Side-chain replacements in a nanobody directed at leucine-responsive regulatory protein

The target is leucine-responsive regulatory protein, a member of a widespread family of prokaryotic transcription regulators. The target sequence used here is: MKTVSAVELDGTDRKMLRLLQQDGRMTNADLARQVALSESACLRRLRALEAAGVVDHYAAVISERAVGLPISVFVTVTLSSQSEAVLTAFEQAVAAAPEVMECYLMTGGADYLLRLVVRDVDDLERVHAKTLTRLPGVHRVSSSVAMRSVVKRGALPV

The binder is a nanobody (VHH), whose starting sequence is: QWQLVESGGGLVQAGGSLRLSCTASGFTISDYDFGWYRQTAGNEREWVAFIQSDGSTVYADSVKGRFTISRDNAKNTVYLQMNSLKPEDTAVYYCATFKKRRGWSVSWGQGTPVTVSS

Predicted starting complex, target first:
Amino acid sequence: MKTVSAVELDGTDRKMLRLLQQDGRMTNADLARQVALSESACLRRLRALEAAGVVDHYAAVISERAVGLPISVFVTVTLSSQSEAVLTAFEQAVAAAPEVMECYLMTGGADYLLRLVVRDVDDLERVHAKTLTRLPGVHRVSSSVAMRSVVKRGALPV
Amino acid sequence: QWQLVESGGGLVQAGGSLRLSCTASGFTISDYDFGWYRQTAGNEREWVAFIQSDGSTVYADSVKGRFTISRDNAKNTVYLQMNSLKPEDTAVYYCATFKKRRGWSVSWGQGTPVTVSS
Repeated sequence: MKTVSAVELDGTDRKMLRLLQQDGRMTNADLARQVALSESACLRRLRALEAAGVVDHYAAVISERAVGLPISVFVTVTLSSQSEAVLTAFEQAVAAAPEVMECYLMTGGADYLLRLVVRDVDDLERVHAKTLTRLPGVHRVSSSVAMRSVVKRGALPV
Repeated sequence: QWQLVESGGGLVQAGGSLRLSCTASGFTISDYDFGWYRQTAGNEREWVAFIQSDGSTVYADSVKGRFTISRDNAKNTVYLQMNSLKPEDTAVYYCATFKKRRGWSVSWGQGTPVTVSS
């Protein structure tokens, strides 16, 4: 079961989460020490947080620039049809497009907001022509290139 | 475990037809949506057609009127009928299905190559 449980977090749980968000590879011994628990008590708490879905998963955070994908592009998409079939097809096609990092169904007039990562300006033109405009039901695409990243946090304020 | 196996690809002359099959094992397709994609060397996979569990279909502009996606739940199989084939339809064709857990995730088949000669 992957559903996030309605669980209340105490101060110890919150401190564990803050530490893990800074170093997901820290040992249970180090974590226990920093939260003033025995190693067994710390492990039980961590396993409970994982089981409840509070800790969603562990993954490395990779530098986009270091792997040659330094440009973020924010794309607003408007679809020509509001039929359930077209919306579902669009969302599924987006899930199958690896250059799309995030995609949100928006409230209000806009249908979807996407964030893409691309290699350079020529790559952006290719992605626009060959990926974005070929997605199911696309009527209008508006792209904005991020000039620089000002804040991009991985750690939630718990 | 979920598996998708594509078949029916091959070499065909321009103007000809092929029927691709995508057979599922490890699950029953009746409640799931499927798509066909294609990929040429050095490019990303391109969406071709979708079919939803209720039979609703959506097609890419490049294949409308020439390709037909269909499903046979009793045979646990999804088809792509490709008519009036052109050399630009040459690609490896992939079947995909989708799960929604915390967002959409995709399960792919292994691909079946299609070559359309002029």

The site centres on a target helix running through A85 to A96, where alanines and V86 form a largely nonpolar surface beside the polar T88, E91 and Q92. Target R134, L135 and P136 adjoin it, as does a loop bearing D56. Numbering is sequential along each chain and follows no antibody scheme. All structures and all shifts in binding described here are computed, and none has been checked by experiment. Each variant is compared with the reference, the best design up to that point, which is initially the starting nanobody.

The replacement V106I, in CDR3, leaves predicted affinity essentially unchanged. Valine and isoleucine both rest against target A95 and A96, so the added carbon finds no new partner. The reference keeps valine.

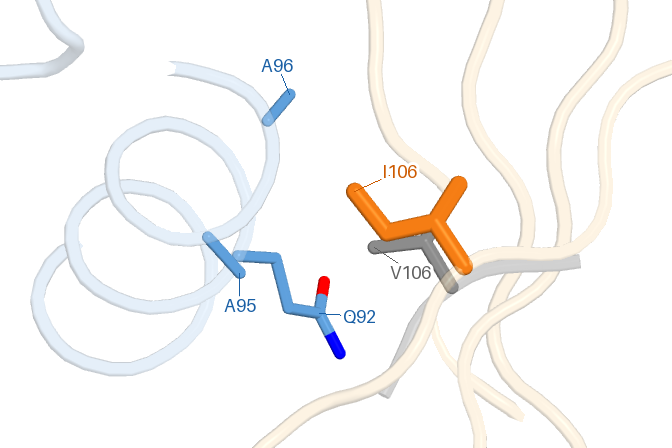
V106I beside target Q92, A95 and A96, with the old side chain in gray, the new one in orange and target residues in blue. The close-ups each come from a single predicted structure, whose polar contacts are dashed; the text follows the consensus of the predictions, so the two can differ.

With D33E, in CDR1, predicted affinity is far lower. The aspartate forms a hydrogen bond to target Q92, whereas the glutamate variant cannot be placed reliably on the target. Since the charge is conserved, the extra length is the likely difficulty, although there is no dependable structure to show how. Aspartate stays.

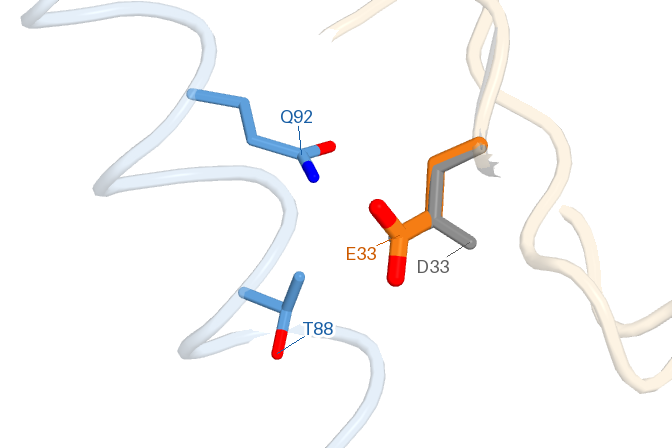
D33E, with the variant laid onto the earlier design's pose, near target T88 and Q92.

S56A, in CDR2, gives higher predicted affinity and becomes the reference. Serine and alanine alike only graze target A85, but contacts appear elsewhere: binder E46 settles against target R134, binder V58 against target V86, and binder W104 against target A95. Removing a hydroxyl beside a nonpolar surface may let the nanobody seat more closely.

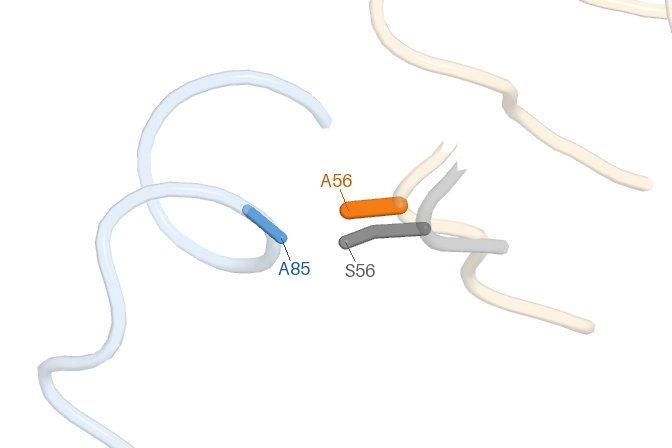
S56A beside target A85.

Predicted affinity holds level with V58I, also in CDR2. Valine lies against target A85, V86 and A89, while isoleucine only brushes them, and binder W104 loses its contact with target A95. The larger aliphatic group seems tolerated without fitting any better, and it is not adopted.

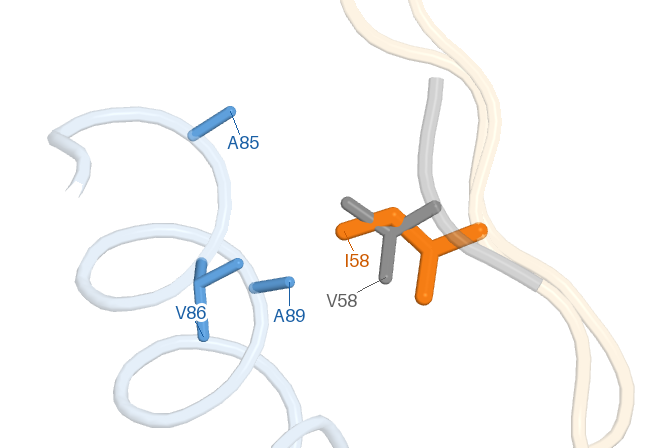
V58I with target A85, V86 and A89.

For R102W, in CDR3, predicted affinity is lower. The reference arginine makes only glancing contact with target M1 and D56, whereas tryptophan lies against D56. Closer contact need not be favorable, and a bulky neutral ring is plausibly a poorer neighbor for a carboxylate than a flexible cation. Arginine is retained.

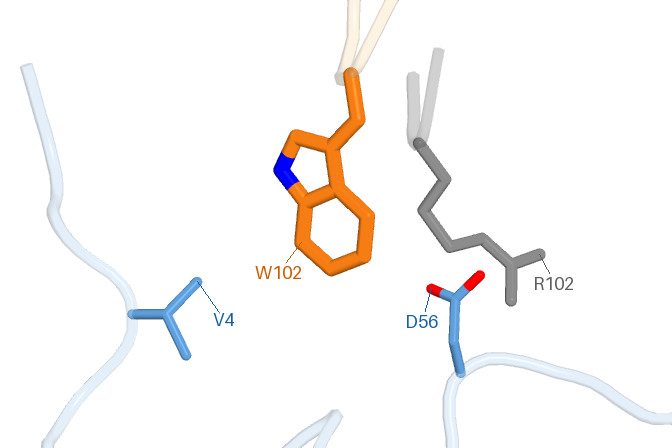
R102W, with the old binder laid onto the new pose, near target V4 and D56.

The CDR3 replacement W104Q makes no appreciable difference to predicted affinity. Tryptophan covers target Q92 and A95, and glutamine has no lasting contact. Meanwhile, the hydrogen bond from binder D33 to target Q92 gives way to backbone hydrogen bonds linking binder D33 and G35 to that residue, and binder F98 reaches target A95. These adjustments may offset the missing ring. The reference is unchanged.

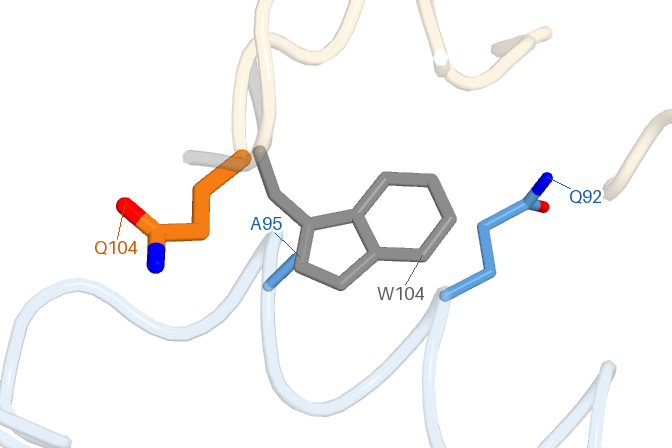
W104Q with target Q92 and A95.

K100R, in the same loop, raises predicted affinity. Lysine has no persistent partner, but arginine forms a salt bridge with target E91, while binder V106 loses contact with target A95. The longer reach and broad guanidinium group of arginine probably make it easier to pair with this carboxylate. The variant, carrying S56A and K100R, becomes the reference.

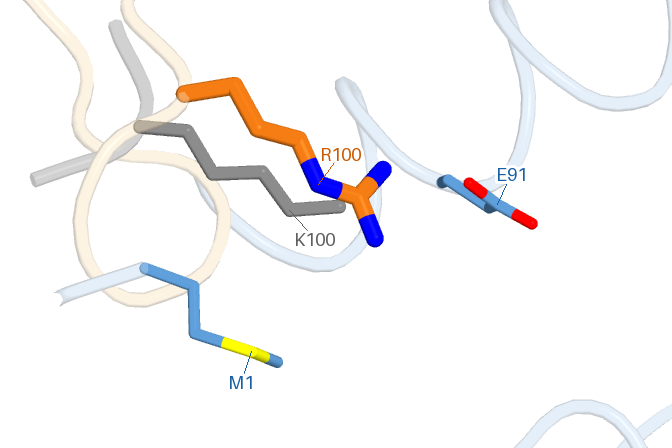
K100R with target M1 and E91.

V58F, in CDR2, yields about the same predicted affinity. Valine here contacts target A85 and V86, and phenylalanine extends to A89 as well. Elsewhere, binder D33 closes on target Q92 and binder F50 trades target T88 for A93 and P136, while binder Y37 and E46 lose their packing with target A93 and R134, respectively. Gains and losses appear to cancel, and valine remains.

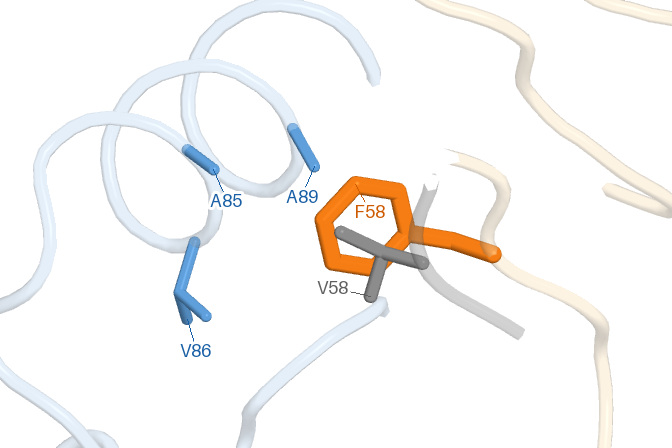
V58F with target A85, V86 and A89.

Predicted affinity is far lower for F50W, another CDR2 replacement. Phenylalanine sits on target T88, A89 and Q92, in the middle of the helix, and the tryptophan variant has no trustworthy bound arrangement. A reasonable inference is that this central position lacks room for an indole. The reference keeps phenylalanine.

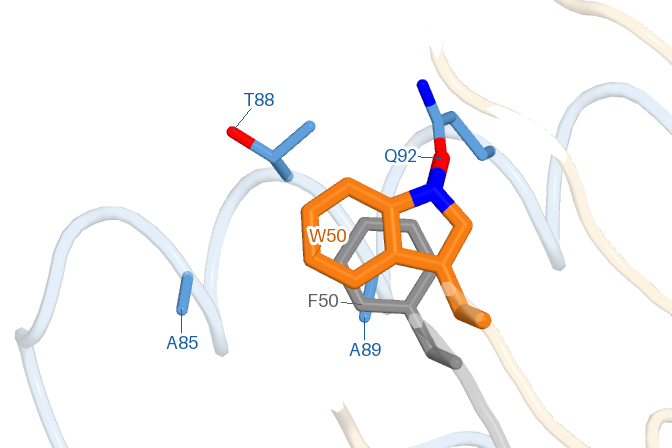
F50W with target A85, T88, A89 and Q92.

R102V, in CDR3, lowers predicted affinity and is set aside. Neither residue holds a stable contact in this comparison. Binder Y37 exchanges its contact with target A93 for a hydrogen bond to the backbone of target Q92, binder Q52 bonds to target T88, and binder V106 regains target A95. Binder E46 and V58, however, draw back from target R134 and V86. These mixed changes do not explain the decline.

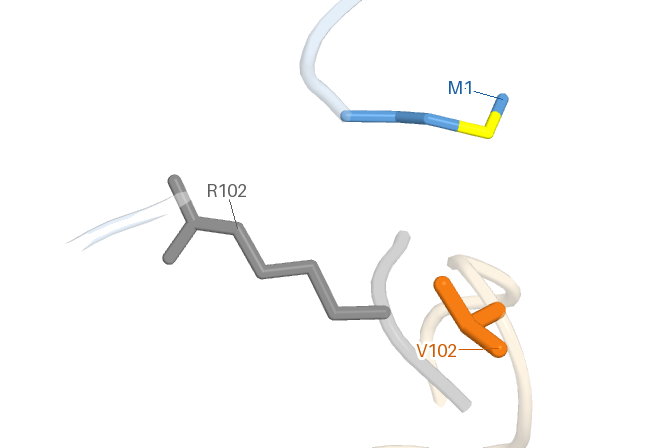
R102V near target M1.

With Q52S, in CDR2, predicted affinity is higher. Glutamine forms a hydrogen bond to target E84 and leans on A85, whereas serine has no lasting contact. Binder F50 gains target A85 in place of Q92, and binder D33 now fits against Q92. The smaller residue may leave its neighbors room to settle, which could outweigh the lost hydrogen bond. Q52S joins S56A and K100R in the reference.

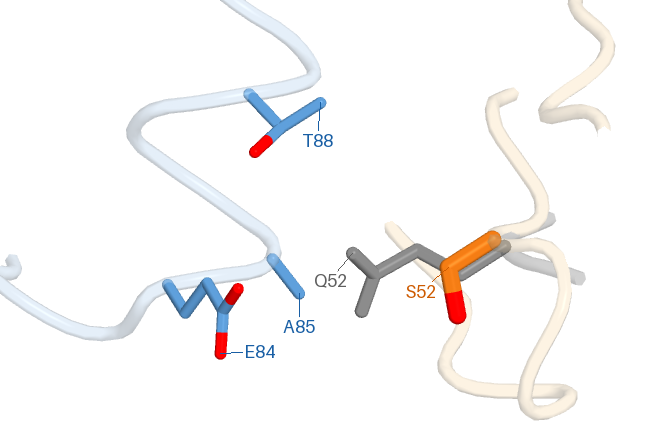
Q52S with target E84, A85 and T88.

R102G, in CDR3, has little effect on predicted affinity. In this reference arginine lies along target D56 and H57 and forms a salt bridge with D56, all of which glycine gives up. The bridge therefore seems dispensable, and lost charge alone cannot readily explain the tryptophan and valine results. Those bulky or branched hydrophobic residues may instead suit the loop poorly, although each was tested in a different reference. Arginine stays.

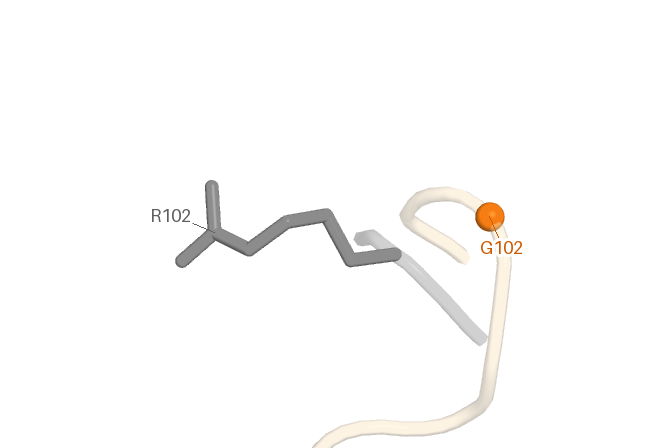
R102G, with the old binder laid onto the new pose and no target residue close enough to be drawn.

For S105R, also in CDR3, predicted affinity is about the same. Neither side chain engages the target consistently, so the added charge apparently has nothing to pair with. The replacement is not carried forward.

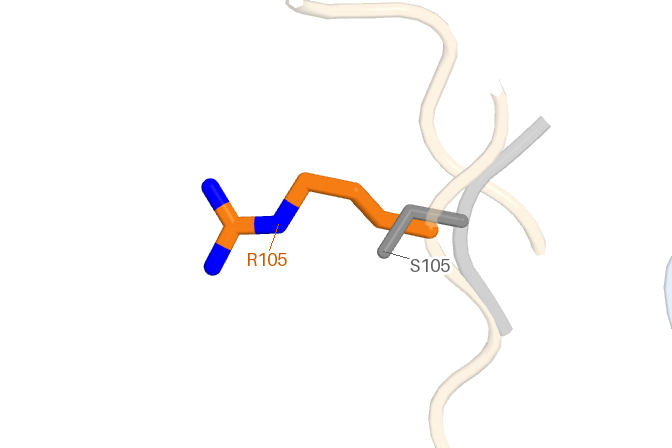
S105R, with no target residue near enough to be drawn.

S53K, in CDR2, leaves predicted affinity roughly where it was. Like serine, lysine finds no regular partner on the target, which suggests that it extends into solvent. The reference retains serine.

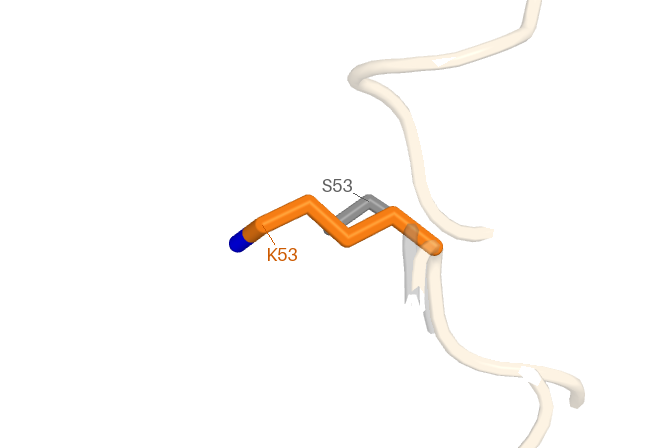
S53K, with no target residue within drawing range.

The CDR2 replacement V58T makes predicted affinity far lower. Valine nestles against target A85, V86 and A89, which threonine only skims. The two are nearly the same shape, but threonine substitutes a hydroxyl for a methyl, and these target side chains offer it no hydrogen bond. Because isoleucine is tolerated despite similarly light contact, as is the larger phenylalanine, polarity is the likelier cause. Valine is kept.

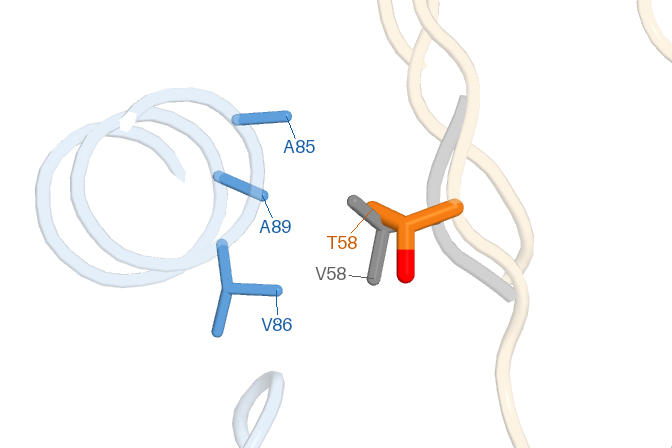
V58T with target A85, V86 and A89.

Predicted affinity is lower with F98H, in CDR3. Both rings contact target Q92, but its surroundings change. Binder D33 loses its original hydrogen bond and packing there and binder W104 withdraws, while binder D33 and G35 gain backbone hydrogen bonds and binder F50 moves in. A similar exchange of hydrogen bonds is harmless in W104Q, so the smaller, more polar ring may itself be responsible. Phenylalanine remains.

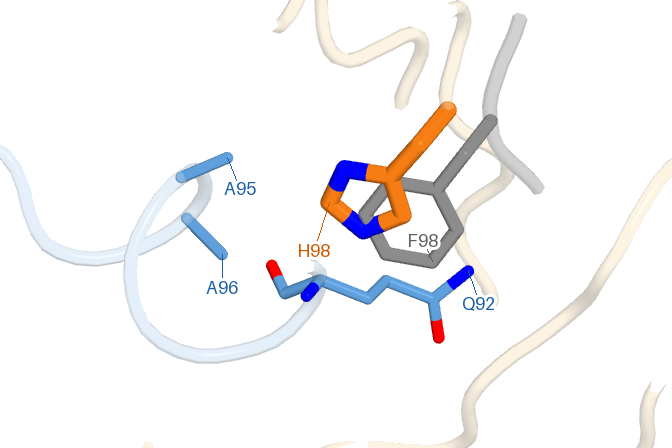
F98H with target Q92, A95 and A96.

The best design overall carries S56A, K100R and Q52S. Its predicted affinity is far higher than that of the starting nanobody, and its interface is modelled with moderate confidence. Its sequence is: QWQLVESGGGLVQAGGSLRLSCTASGFTISDYDFGWYRQTAGNEREWVAFISSDGATVYADSVKGRFTISRDNAKNTVYLQMNSLKPEDTAVYYCATFKRRRGWSVSWGQGTPVTVSS

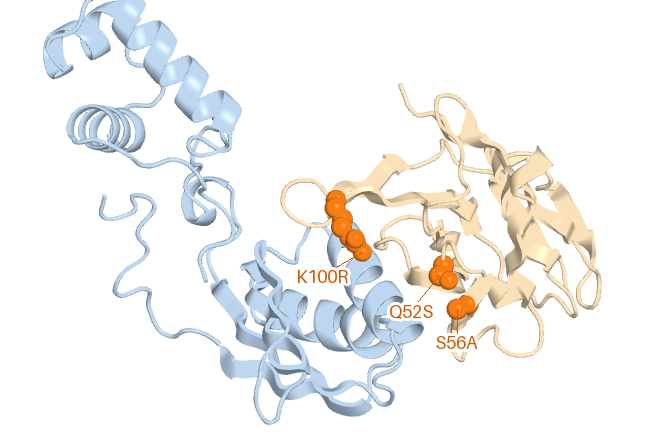
The whole final complex, with the target in pale blue, the binder in pale orange and side chains that differ from the start as orange spheres.

The predictions favor a binder that covers the alanine-rich target helix with well-fitted nonpolar side chains. Binder position 58 needs a hydrophobic residue against target A85, V86 and A89, with some freedom in size. Phenylalanine is preferred at binder position 50, over target A85, T88 and A89, and at position 98, against target Q92, which also takes a hydrogen bond from the short aspartate at binder position 33. Framework residues Y37, W47 and W108 extend the cover across target A93, A96 and P136, and binder E44 and E46 pair with target R126 and R134, although no variant tests these positions.

Around this core, the predictions favor small residues at binder positions 52 and 56 and arginine at 100, though its salt bridge to target E91 does not persist in the final model. Binder positions 53, 104, 105 and 106 accept the replacements tried without benefit. The changes to avoid are lengthening D33, enlarging F50, making V58 or F98 more polar, and placing tryptophan or valine at position 102 of the binder.